# Antibody Fv design against a Toprim domain-containing protein

The target is a Toprim domain-containing protein from *Ferroacidibacillus organovorans*.

Target sequence: MRAVVIVEGKKDRERILPLLREDIDVLCTFGIPTHQRVMEIHARVQNDELFVFTDSDDVGKRIRGMLAEEFPEAIHLHTKREYDGVEHTPPEFLFQLFEKHEIAKT

Starting Fv, numbered sequentially along each chain: VH: QVQLQQPGAELVKPGASVKLSCKASGYIFTFYAMNWVKQRPGQGLEWIGNVDPDDGIANYNEKFKNKATLTVDTSSSTAYMQLSSLTSDDSAFYYCVRRLGSRRTYWGQGTLVTVSA VL: EIVMTQAAPSVPVTPGESVSISCRSSKSALTIFGFSRLNWFLQRPGQSPQLLIYRASNRASGVPDRFSGSGSETAFTLRTSRVEAEDVGVYYCMQSVQGLATFGSGTKLELK

In silico complex, binder last:
């Protein structure tokens, strides 16, 4: 199962990429994505599963809602509010989350 | 290979209920919403609703809100649609459809429901 | 409440001919990012429907390149060049903006 995970920024990507299988890519929205950025995401995802893993704060929830409308079949991953974003989420929490969704590094 | 296994036919009496099954295999069941579509013989397609297997939440076409109830059993990878208070208008093919509206759309072969006294 | 209109209930064609099938939406089929959630399906006689085109213009896997989709927002066209016998069937458009799906009434492609 090939997959793409969408996060908000570069630091989120750097946090999660080492914990994912090698055939899984991570894309950044860099804030609220533009039409051009969403076109690029559509082109990249093609035959892959799509996961949305934005922060649990107000901005992250807004981005998640917009992505949910555009990609209604996307699978949503959540961090805890107390971790203050994907970037700061503990590695053991991330690994268990990814293992549950069959995207964890083996 | 993705498979959506539906019974070929159901014969039911007016006023009764029927529960149609759609057994999924060849993919992770909880990743894709399951949709149901009605087609009377020789006629067009009508969307009934969908259910997200991850949380069990269903969405319905207003026309079918009081006719259909959509559920899932994740342990058996099976989606169900119950049709209640059956009339002759309910005689049709009923398809389960994985992830309708996306490039990963996959149609079952349909169950022919015949409502007959 | 969105209505999908396919004005032609049938289109008779000669093999090798090019054909266009129209579909109109009563409301915009655009997402918040400006992409049309418009699909085309073919139902061959005795078969369940199959996906031909998604997001207005993208061919599904295994669909011959003689099929193409175009249009945006409210007006959409499916075109097939050099019609073959296997192209006979009923073509349905469908919009699915905001998770609610609506099919057009269908256009039957018949060989003369």
């Amino acid at each position: 199962m090939r997959a793409v995970v969408i996060v908000e920024g570069k630091k989120d990507r750097e946090r999660i990429l080492p914990l994912l299988r090698e055939d899984i890519d991570v894309l950044c929205t860099f804030g609220i994505p533009t039409h051009q950025r969403v076109m690029e995401i559509h082109a990249r995802v093609q035959n892959d599963e799509l996961f949305v893993f934005t922060d649990s704060d107000d901005v992250g929830k807004r981005i998640r809602g917009m992505l949910a409308e555009e990609f209604p079949e996307a699978i949503h991953l959540h961090t805890k509010r107390e971790y203050d974003g994907v970037e700061h989420t503990p590695p053991e929490f991330l690994f268990q989350l990814f293992e549950k969704h069959e995207i964890a590094k083996t | 290979q993705v498979q959506l296994q539906q019974p070929g036919a159901e014969l039911v009496k007016p006023g009764a209920s029927v529960k149609l099954s759609c057994k999924a295999s060849g993919y992770i069941f909880t990743f894709y919403a399951m949709n149901w579509v009605k087609q009377r013989p020789g006629q067009g397609l009508e969307w009934i609703g969908n259910v997200d297997p991850d949380d069990g939440i269903a969405n319905y076409n207003e026309k079918f809100k009081n006719k259909a109830t959509l559920t899932v059993d994740t342990s058996s990878s099976t989606a169900y649609m119950q049709l209640s208070s059956l009339t002759s208008d309910d005689s049709a093919f009923y398809y389960c459809v994985r992830r309708l509206g996306s490039r990963r759309t996959y149609w079952g072969q349909g169950t022919l429901v015949t409502v007959s006294a | 409440e969105i209505v999908m209109t396919q004005a032609a209930p049938s289109v008779p064609v000669t093999p090798g001919e090019s054909v266009s099938i129209s579909c109109r939406s009563s409301k915009s089929a655009l997402t918040i990012f400006g992409f049309s959630r418009l699909n085309w399906f073919l139902q061959r006689p005795g078969q369940s429907p199959q996906l031909l085109i998604y997001r207005a213009s993208n061919r599904a896997s295994g669909v011959p390149d003689r099929f193409s989709g175009s249009g945006s927002e409210t007006a959409f066209t499916l075109r097939t060049s050099r019609v073959e016998a296997e192209d006979v069937g009923v073509y349905y458009c469908m919009q699915s903006v905001q998770g609610l799906a609506t099919f057009g009434s269908g256009t039957k492609l018949e060989l003369k």

All structures and binding outcomes here are computed predictions, not measurements.

## Round 1

The edits are light-chain Phe35Leu and Arg55Lys. In the starting design, our first reference, Phe35 rests against target His35, Val38, Met39, His42 and Glu70, while Arg55 hydrogen-bonds to His42.

The predicted effect is weaker binding, so the reference stays. No reliable pose emerges. Leucine may cover this helical patch less fully, and lysine may miss arginine's hydrogen bond.

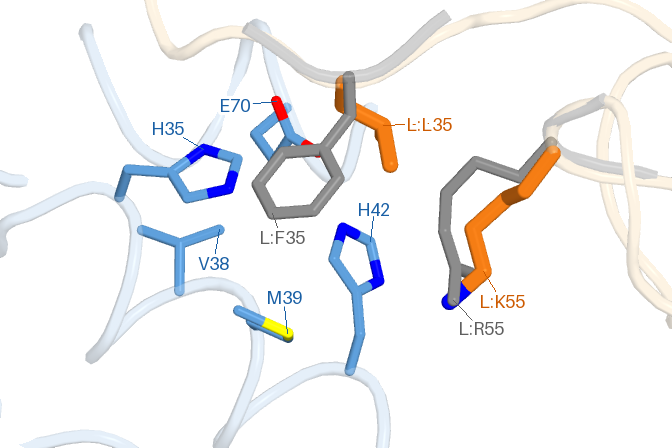
Light-chain Phe35Leu and Arg55Lys overlaid on the reference pose near target His35, Val38, Met39 and His42, with old side chains gray, new ones orange and target residues blue. These views use one predicted model apiece and draw its polar contacts as dashes; the text counts only contacts that most of the models share.

## Round 2

Heavy-chain Phe31Ile accompanies light-chain Phe33Tyr and Gly34Ser. Phe31 contacts target Ile75 and His101. Phe33 lies against target Pro33, Val38, Met66 and Glu70, its backbone bonding to His35, which Gly34 grazes.

The predicted call is worse, and the edits are dropped. The binder's placement is uncertain, but an added hydroxyl could be awkward in Phe33's largely nonpolar site.

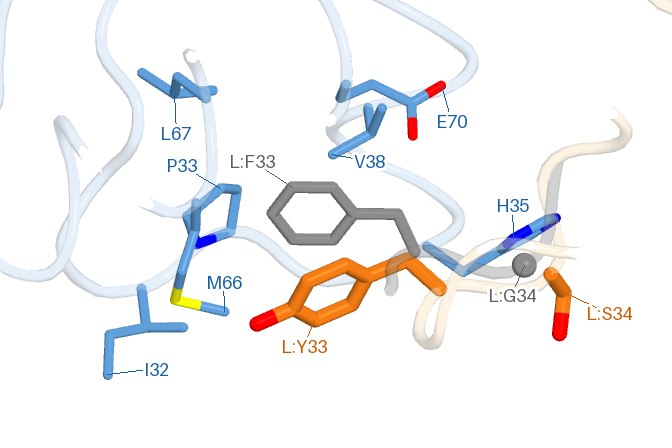
Light-chain Phe33Tyr and Gly34Ser overlaid on the reference pose near target Pro33, His35, Val38 and Met66.

## Round 3

Heavy-chain Ile28Tyr and Arg104Asn come together. Ile28 brushes target Glu102; Arg104 forms a salt bridge with Glu49 and hydrogen-bonds to the Asn47 backbone.

The variant is predicted to bind worse and is set aside. It has no dependable pose. The lost charge pair may matter in this background, or Tyr28 may be too bulky.

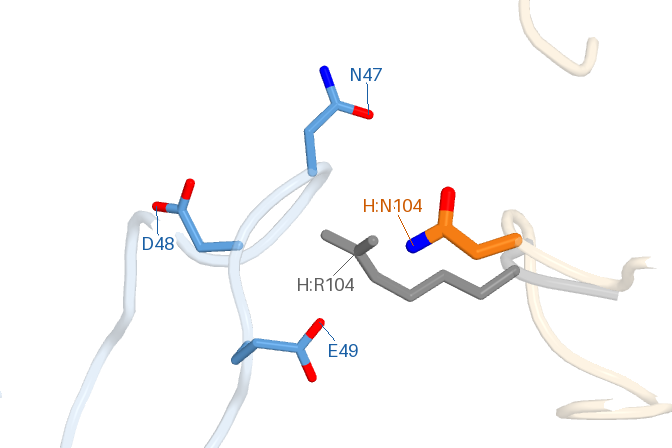
Heavy-chain Arg104Asn overlaid on the reference pose near target Asn47, Asp48 and Glu49.

## Round 4

The edits are heavy-chain Ile28Val and Gly101Tyr. Ile28 skims target Glu102, and Gly101, in CDR-H3, has no lasting contact.

The pair is predicted to be favorable for binding and becomes the reference. Val28 remains marginal. Tyr101 lies against target Pro72 and Glu73, and heavy-chain residues 100 to 102 all gain backbone hydrogen bonds to Glu73. Replacing flexible glycine with a ring plausibly settles the loop against the target.

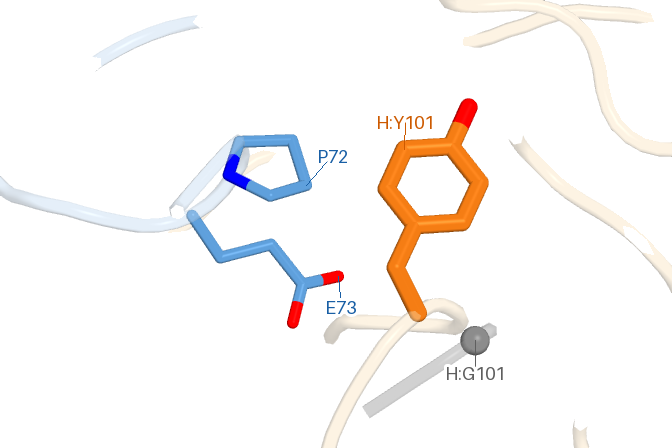
Heavy-chain Gly101Tyr beside target Pro72 and Glu73.

## Round 5

Heavy-chain Tyr32Lys is paired with Arg103Ser. Tyr32 hydrogen-bonds to target Glu49, while Arg103 touches and hydrogen-bonds to Asn47 and the Gln46 backbone.

The expected effect is stronger binding, and both edits are kept. Lys32 forms a salt bridge with Glu49 and bonds to the target's Glu73 backbone. Ser103 retains the Asn47 bond, though heavy-chain Ser102 loses its backbone bond to Glu73. The new charge pair may help, and a small polar residue seems sufficient at 103.

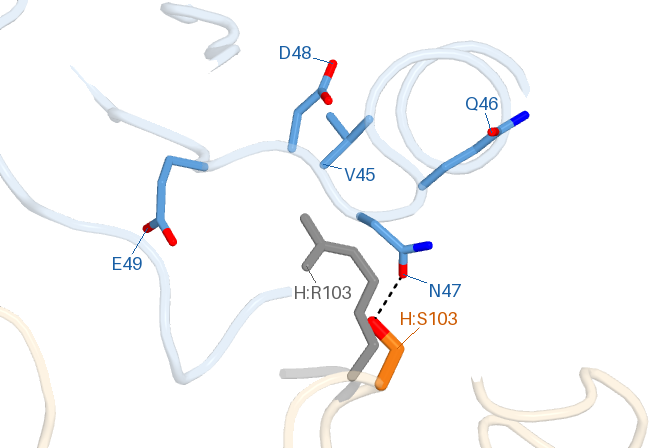
Heavy-chain Arg103Ser beside target Gln46, Asn47 and Asp48.

## Round 6

This round combines heavy-chain Leu100Pro with light-chain Arg55Gly. The Leu100 backbone hydrogen-bonds to target Glu73, and Arg55 bonds to and leans on His42.

The predicted call is far worse, leaving the reference unchanged. No convincing complex is found. Proline lacks a backbone NH and glycine lacks a side chain, so two anchors may disappear at once.

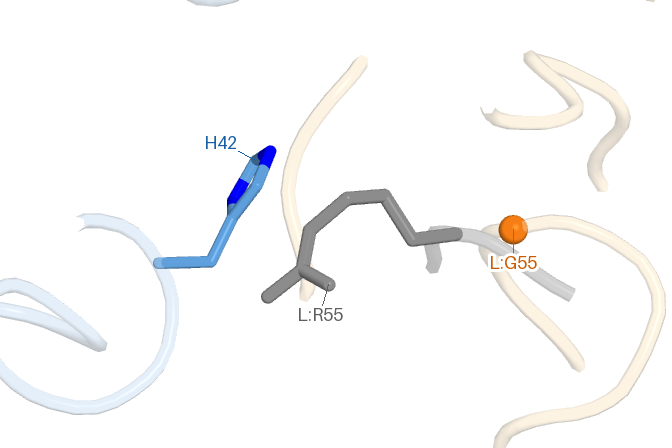
Light-chain Arg55Gly beside target His42.

## Round 7

The edits are light-chain Thr31Lys and Ile32Gln. Thr31 hydrogen-bonds to target Glu70; Ile32 contacts Met66 and Glu69, with a backbone bond to the latter.

The variant is expected to bind far worse and is discarded. Its pose is unresolved. Although lysine complements glutamate in charge, it may be too long to replace a close hydroxyl contact. Glutamine's share is unknown.

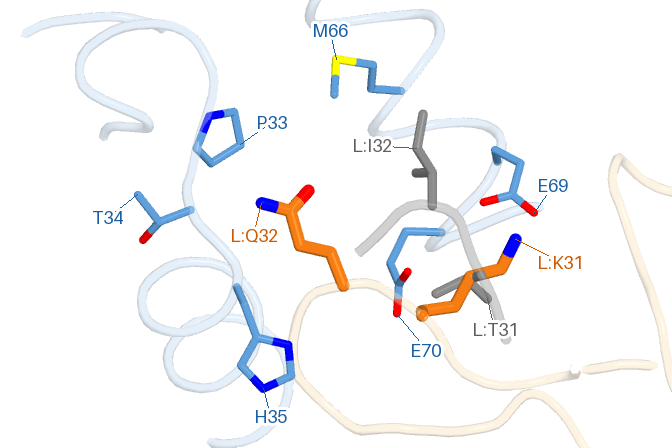
Light-chain Thr31Lys and Ile32Gln overlaid on the reference pose near target Met66, Glu69 and Glu70.

## Round 8

Heavy-chain Ala33Tyr joins Arg104Ile. Ala33 has no regular target partner. Arg104 pairs with target Glu49 and bonds to the Asn47 and Asp48 backbones.

The combination is predicted to favor binding and is carried forward. Tyr33 just reaches target Pro72, and Ile104 rests on Asn47. Heavy-chain Arg98 now pairs with Glu49, while Arg99 gives up a Glu73 salt bridge and bonds to the Asn47 backbone. These neighbors appear to assume Arg104's role, perhaps explaining why it is dispensable here.

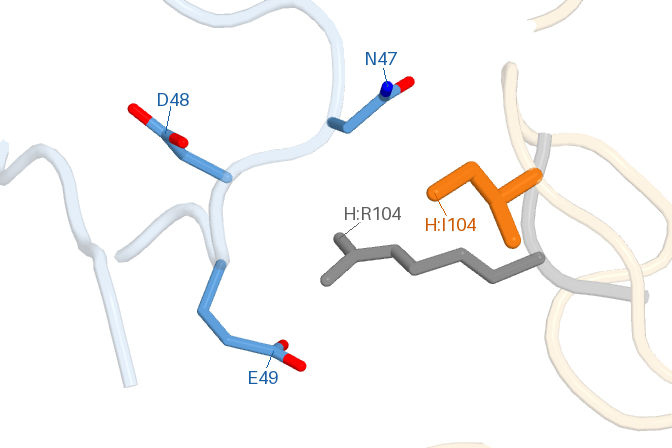
Heavy-chain Arg104Ile beside target Asn47, Asp48 and Glu49.

## Round 9

Heavy-chain Tyr33Trp comes with light-chain Ile32Phe and Phe33Ile. Tyr33 grazes target Pro72, Ile32 contacts Met66 and Glu69, and Phe33 covers the patch around Val38 and Met66.

The computed effect is much weaker binding, so none is retained. The binder cannot be placed reliably. All three replacements are hydrophobic, which suggests that shape matters beyond greasiness.

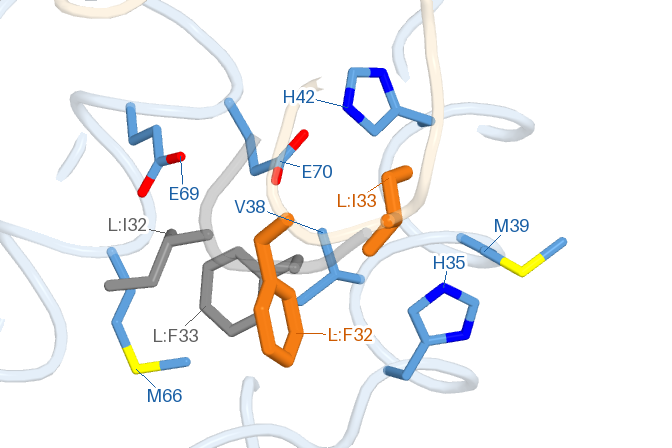
Light-chain Phe33Ile and Ile32Phe near target Val38, Met66, Glu69 and Glu70.

## Round 10

The edits are heavy-chain Arg99Lys and light-chain Thr31Ile, Phe33Arg and Arg55Glu. Arg99 bonds to target Asn47, Glu49 and Glu73. Thr31 bonds to Glu70, Phe33 covers the Val38 patch, and Arg55 bonds to His42.

The predicted call is far worse, and the reference stands. There is no trustworthy pose. Removing a hydroxyl, putting charge on a nonpolar patch and reversing another charge could each contribute.

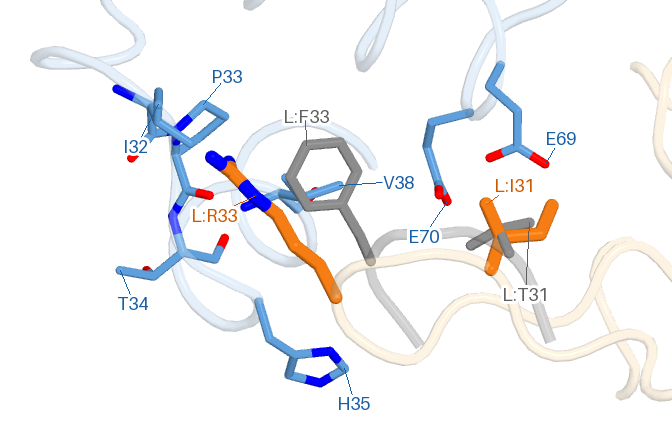
Light-chain Phe33Arg and Thr31Ile overlaid on the reference pose near target Pro33, His35, Val38 and Glu70.

## Round 11

Heavy-chain Thr30Ile, Phe31Asn and Lys32Arg accompany light-chain Ile32Arg. Thr30 has no persistent contact, Phe31 touches target Met1, Glu49, Phe51, Ile75 and His101, and Lys32 touches Glu73. Light-chain Ile32 meets target Met66 and Glu69.

The variant is predicted to bind better and becomes the reference. On the heavy chain, Ile30 contacts target Lys100 and His101, Asn31 hydrogen-bonds to Glu49 and His101, and Arg32 bonds to the Asn47 backbone. Heavy-chain Tyr33 and Asn35 gain contacts with Glu73, while Arg98 and Arg99 lose their Glu49 salt bridges. Light-chain Arg32 keeps the Met66 contact and pairs with Glu69. Better polar matching is a plausible cause, though no edit is isolated.

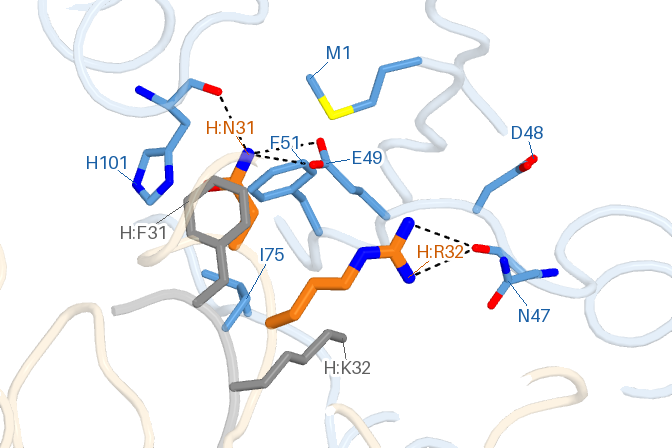
Heavy-chain Phe31Asn and Lys32Arg near target Asn47, Glu49, Phe51, Ile75 and His101.

## Round 12

The edits are heavy-chain Arg32Pro and Ile104Leu. Arg32 bonds to the target's Asn47 backbone and lies against Glu49; Ile104 contacts Asn47.

The pair is predicted to be strongly unfavorable for binding and is dropped. Its placement is unclear. Proline cannot donate a hydrogen bond and may distort CDR-H1, though leucine's different branching could also matter.

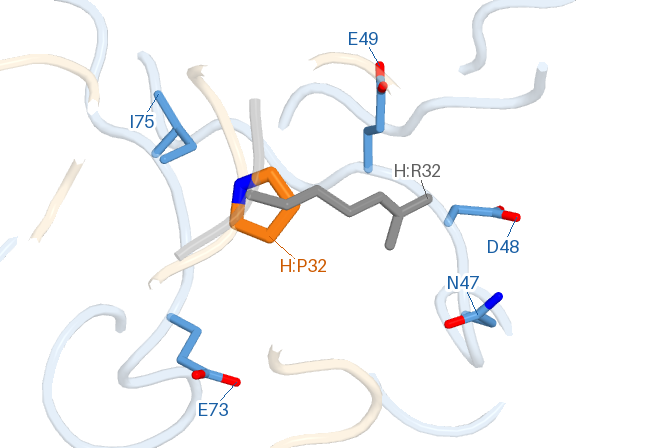
Heavy-chain Arg32Pro overlaid on the reference pose near target Asn47, Asp48 and Glu49.

## Round 13

Light-chain Thr31Ser is combined with Arg37Gln. Thr31 hydrogen-bonds to target Glu70, and Arg37 rests on Pro72.

The predicted effect is stronger binding, and both edits stay. Ser31 preserves the Glu70 bond, while Gln37 bonds to that residue's side chain and backbone. Light-chain Tyr54 gains a bond to target Gln46. Heavy-chain Arg32 and Ser103 add bonds to target Asp48 and Asn47, respectively, as two Glu73 contacts lapse. Compact hydrogen-bond donors appear to suit Glu70.

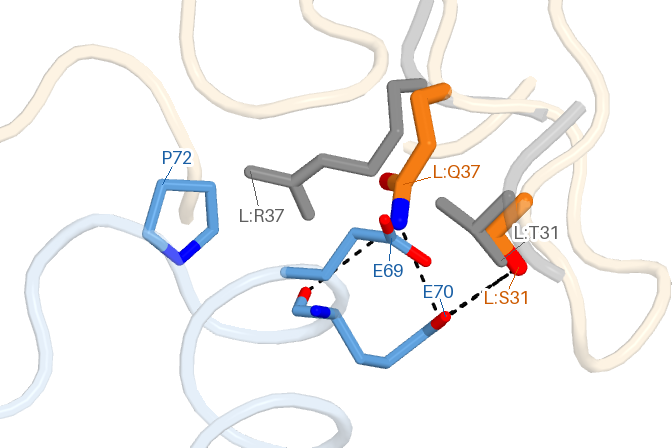
Light-chain Arg37Gln and Thr31Ser near target Glu69, Glu70 and Pro72.

## Round 14

The edits are light-chain Ala29Val, in CDR-L1, and Ala101Pro, in CDR-L3. Neither alanine touches the target consistently.

The predicted call is far worse, so the reference holds. Neither replacement reaches the target, yet the newly gained bonds from heavy-chain Arg32 and Ser103 vanish. Contacts alone hardly explain so large a drop; altered loop shape is one possibility.

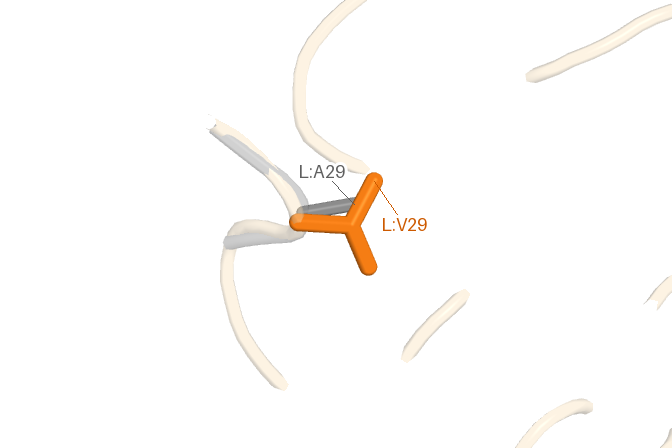
Light-chain Ala29Val, with no target residue close enough to draw.

## Round 15

Heavy-chain Arg32Asn and Asp52Asn accompany light-chain Gln98Gly. Arg32 bonds to the target's Asn47 and Asp48 backbones and touches Glu49. Asp52 brushes target Ile75, and Gln98 brushes Glu69.

The variant is expected to bind better and is adopted. Asn32 hydrogen-bonds directly to Glu49, Asn52 remains peripheral, and Gly98 has no steady contact. Heavy-chain Arg99 regains its Glu73 salt bridge. Heavy-chain Asp54 trades a His101 bond for contact with Ile75, and residues 103 and 104 lose backbone bonds to Asn47. Closer pairing with the two glutamates may outweigh the losses.

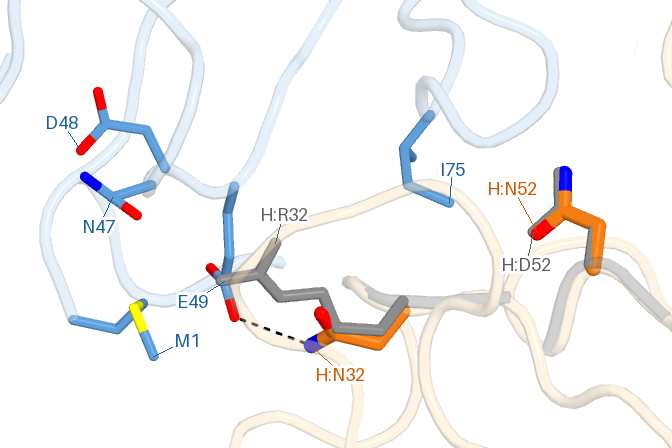
Heavy-chain Arg32Asn and Asp52Asn near target Asn47, Asp48, Glu49 and Ile75.

## What the predictions favor

The round 15 design is the best overall, with a confidently modeled interface and far better predicted binding than the start. Its edits arrived in groups, so individual preferences remain inferences.

Final Fv: VH: QVQLQQPGAELVKPGASVKLSCKASGYVFINNYMNWVKQRPGQGLEWIGNVNPDDGIANYNEKFKNKATLTVDTSSSTAYMQLSSLTSDDSAFYYCVRRLYSSITYWGQGTLVTVSA VL: EIVMTQAAPSVPVTPGESVSISCRSSKSALSRFGFSQLNWFLQRPGQSPQLLIYRASNRASGVPDRFSGSGSETAFTLRTSRVEAEDVGVYYCMQSVGGLATFGSGTKLELK

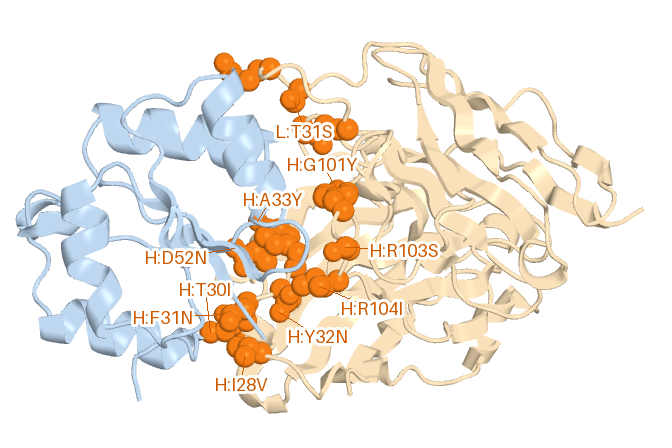
The final complex, with the target pale blue, the binder pale orange and side chains that differ from the start as orange spheres.

On the light chain, the predictions favor Phe33 and Phe35 across the target's helical patch of His35, Val38, Met39 and Met66, with Arg55 at His42. Every variant altering these three binder residues is predicted to fare worse. Target Glu70 suits compact donors such as Ser31 and Gln37, while Arg32 can both cover Met66 and pair with Glu69.

On the heavy chain, target Glu73 draws backbone bonds from Leu100 and Tyr101, a hydrogen bond from Asn35 and a salt bridge from Arg99. Tyrosines at 33 and 101 cover the surface from target Pro72 to Ile75. Target Glu49 accepts neutral donors, Asn31 and Asn32, so a positive partner appears optional. Ile30 supplies nonpolar contact with target Lys100 and His101, while small polar Ser103 and nonpolar Ile104 meet Asn47.

The predictions argue against proline at heavy-chain 32 or 100, and against lysine or isoleucine at light-chain 31. They also advise caution at light-chain Ala29 and Ala101, which seem to support the interface without touching the target.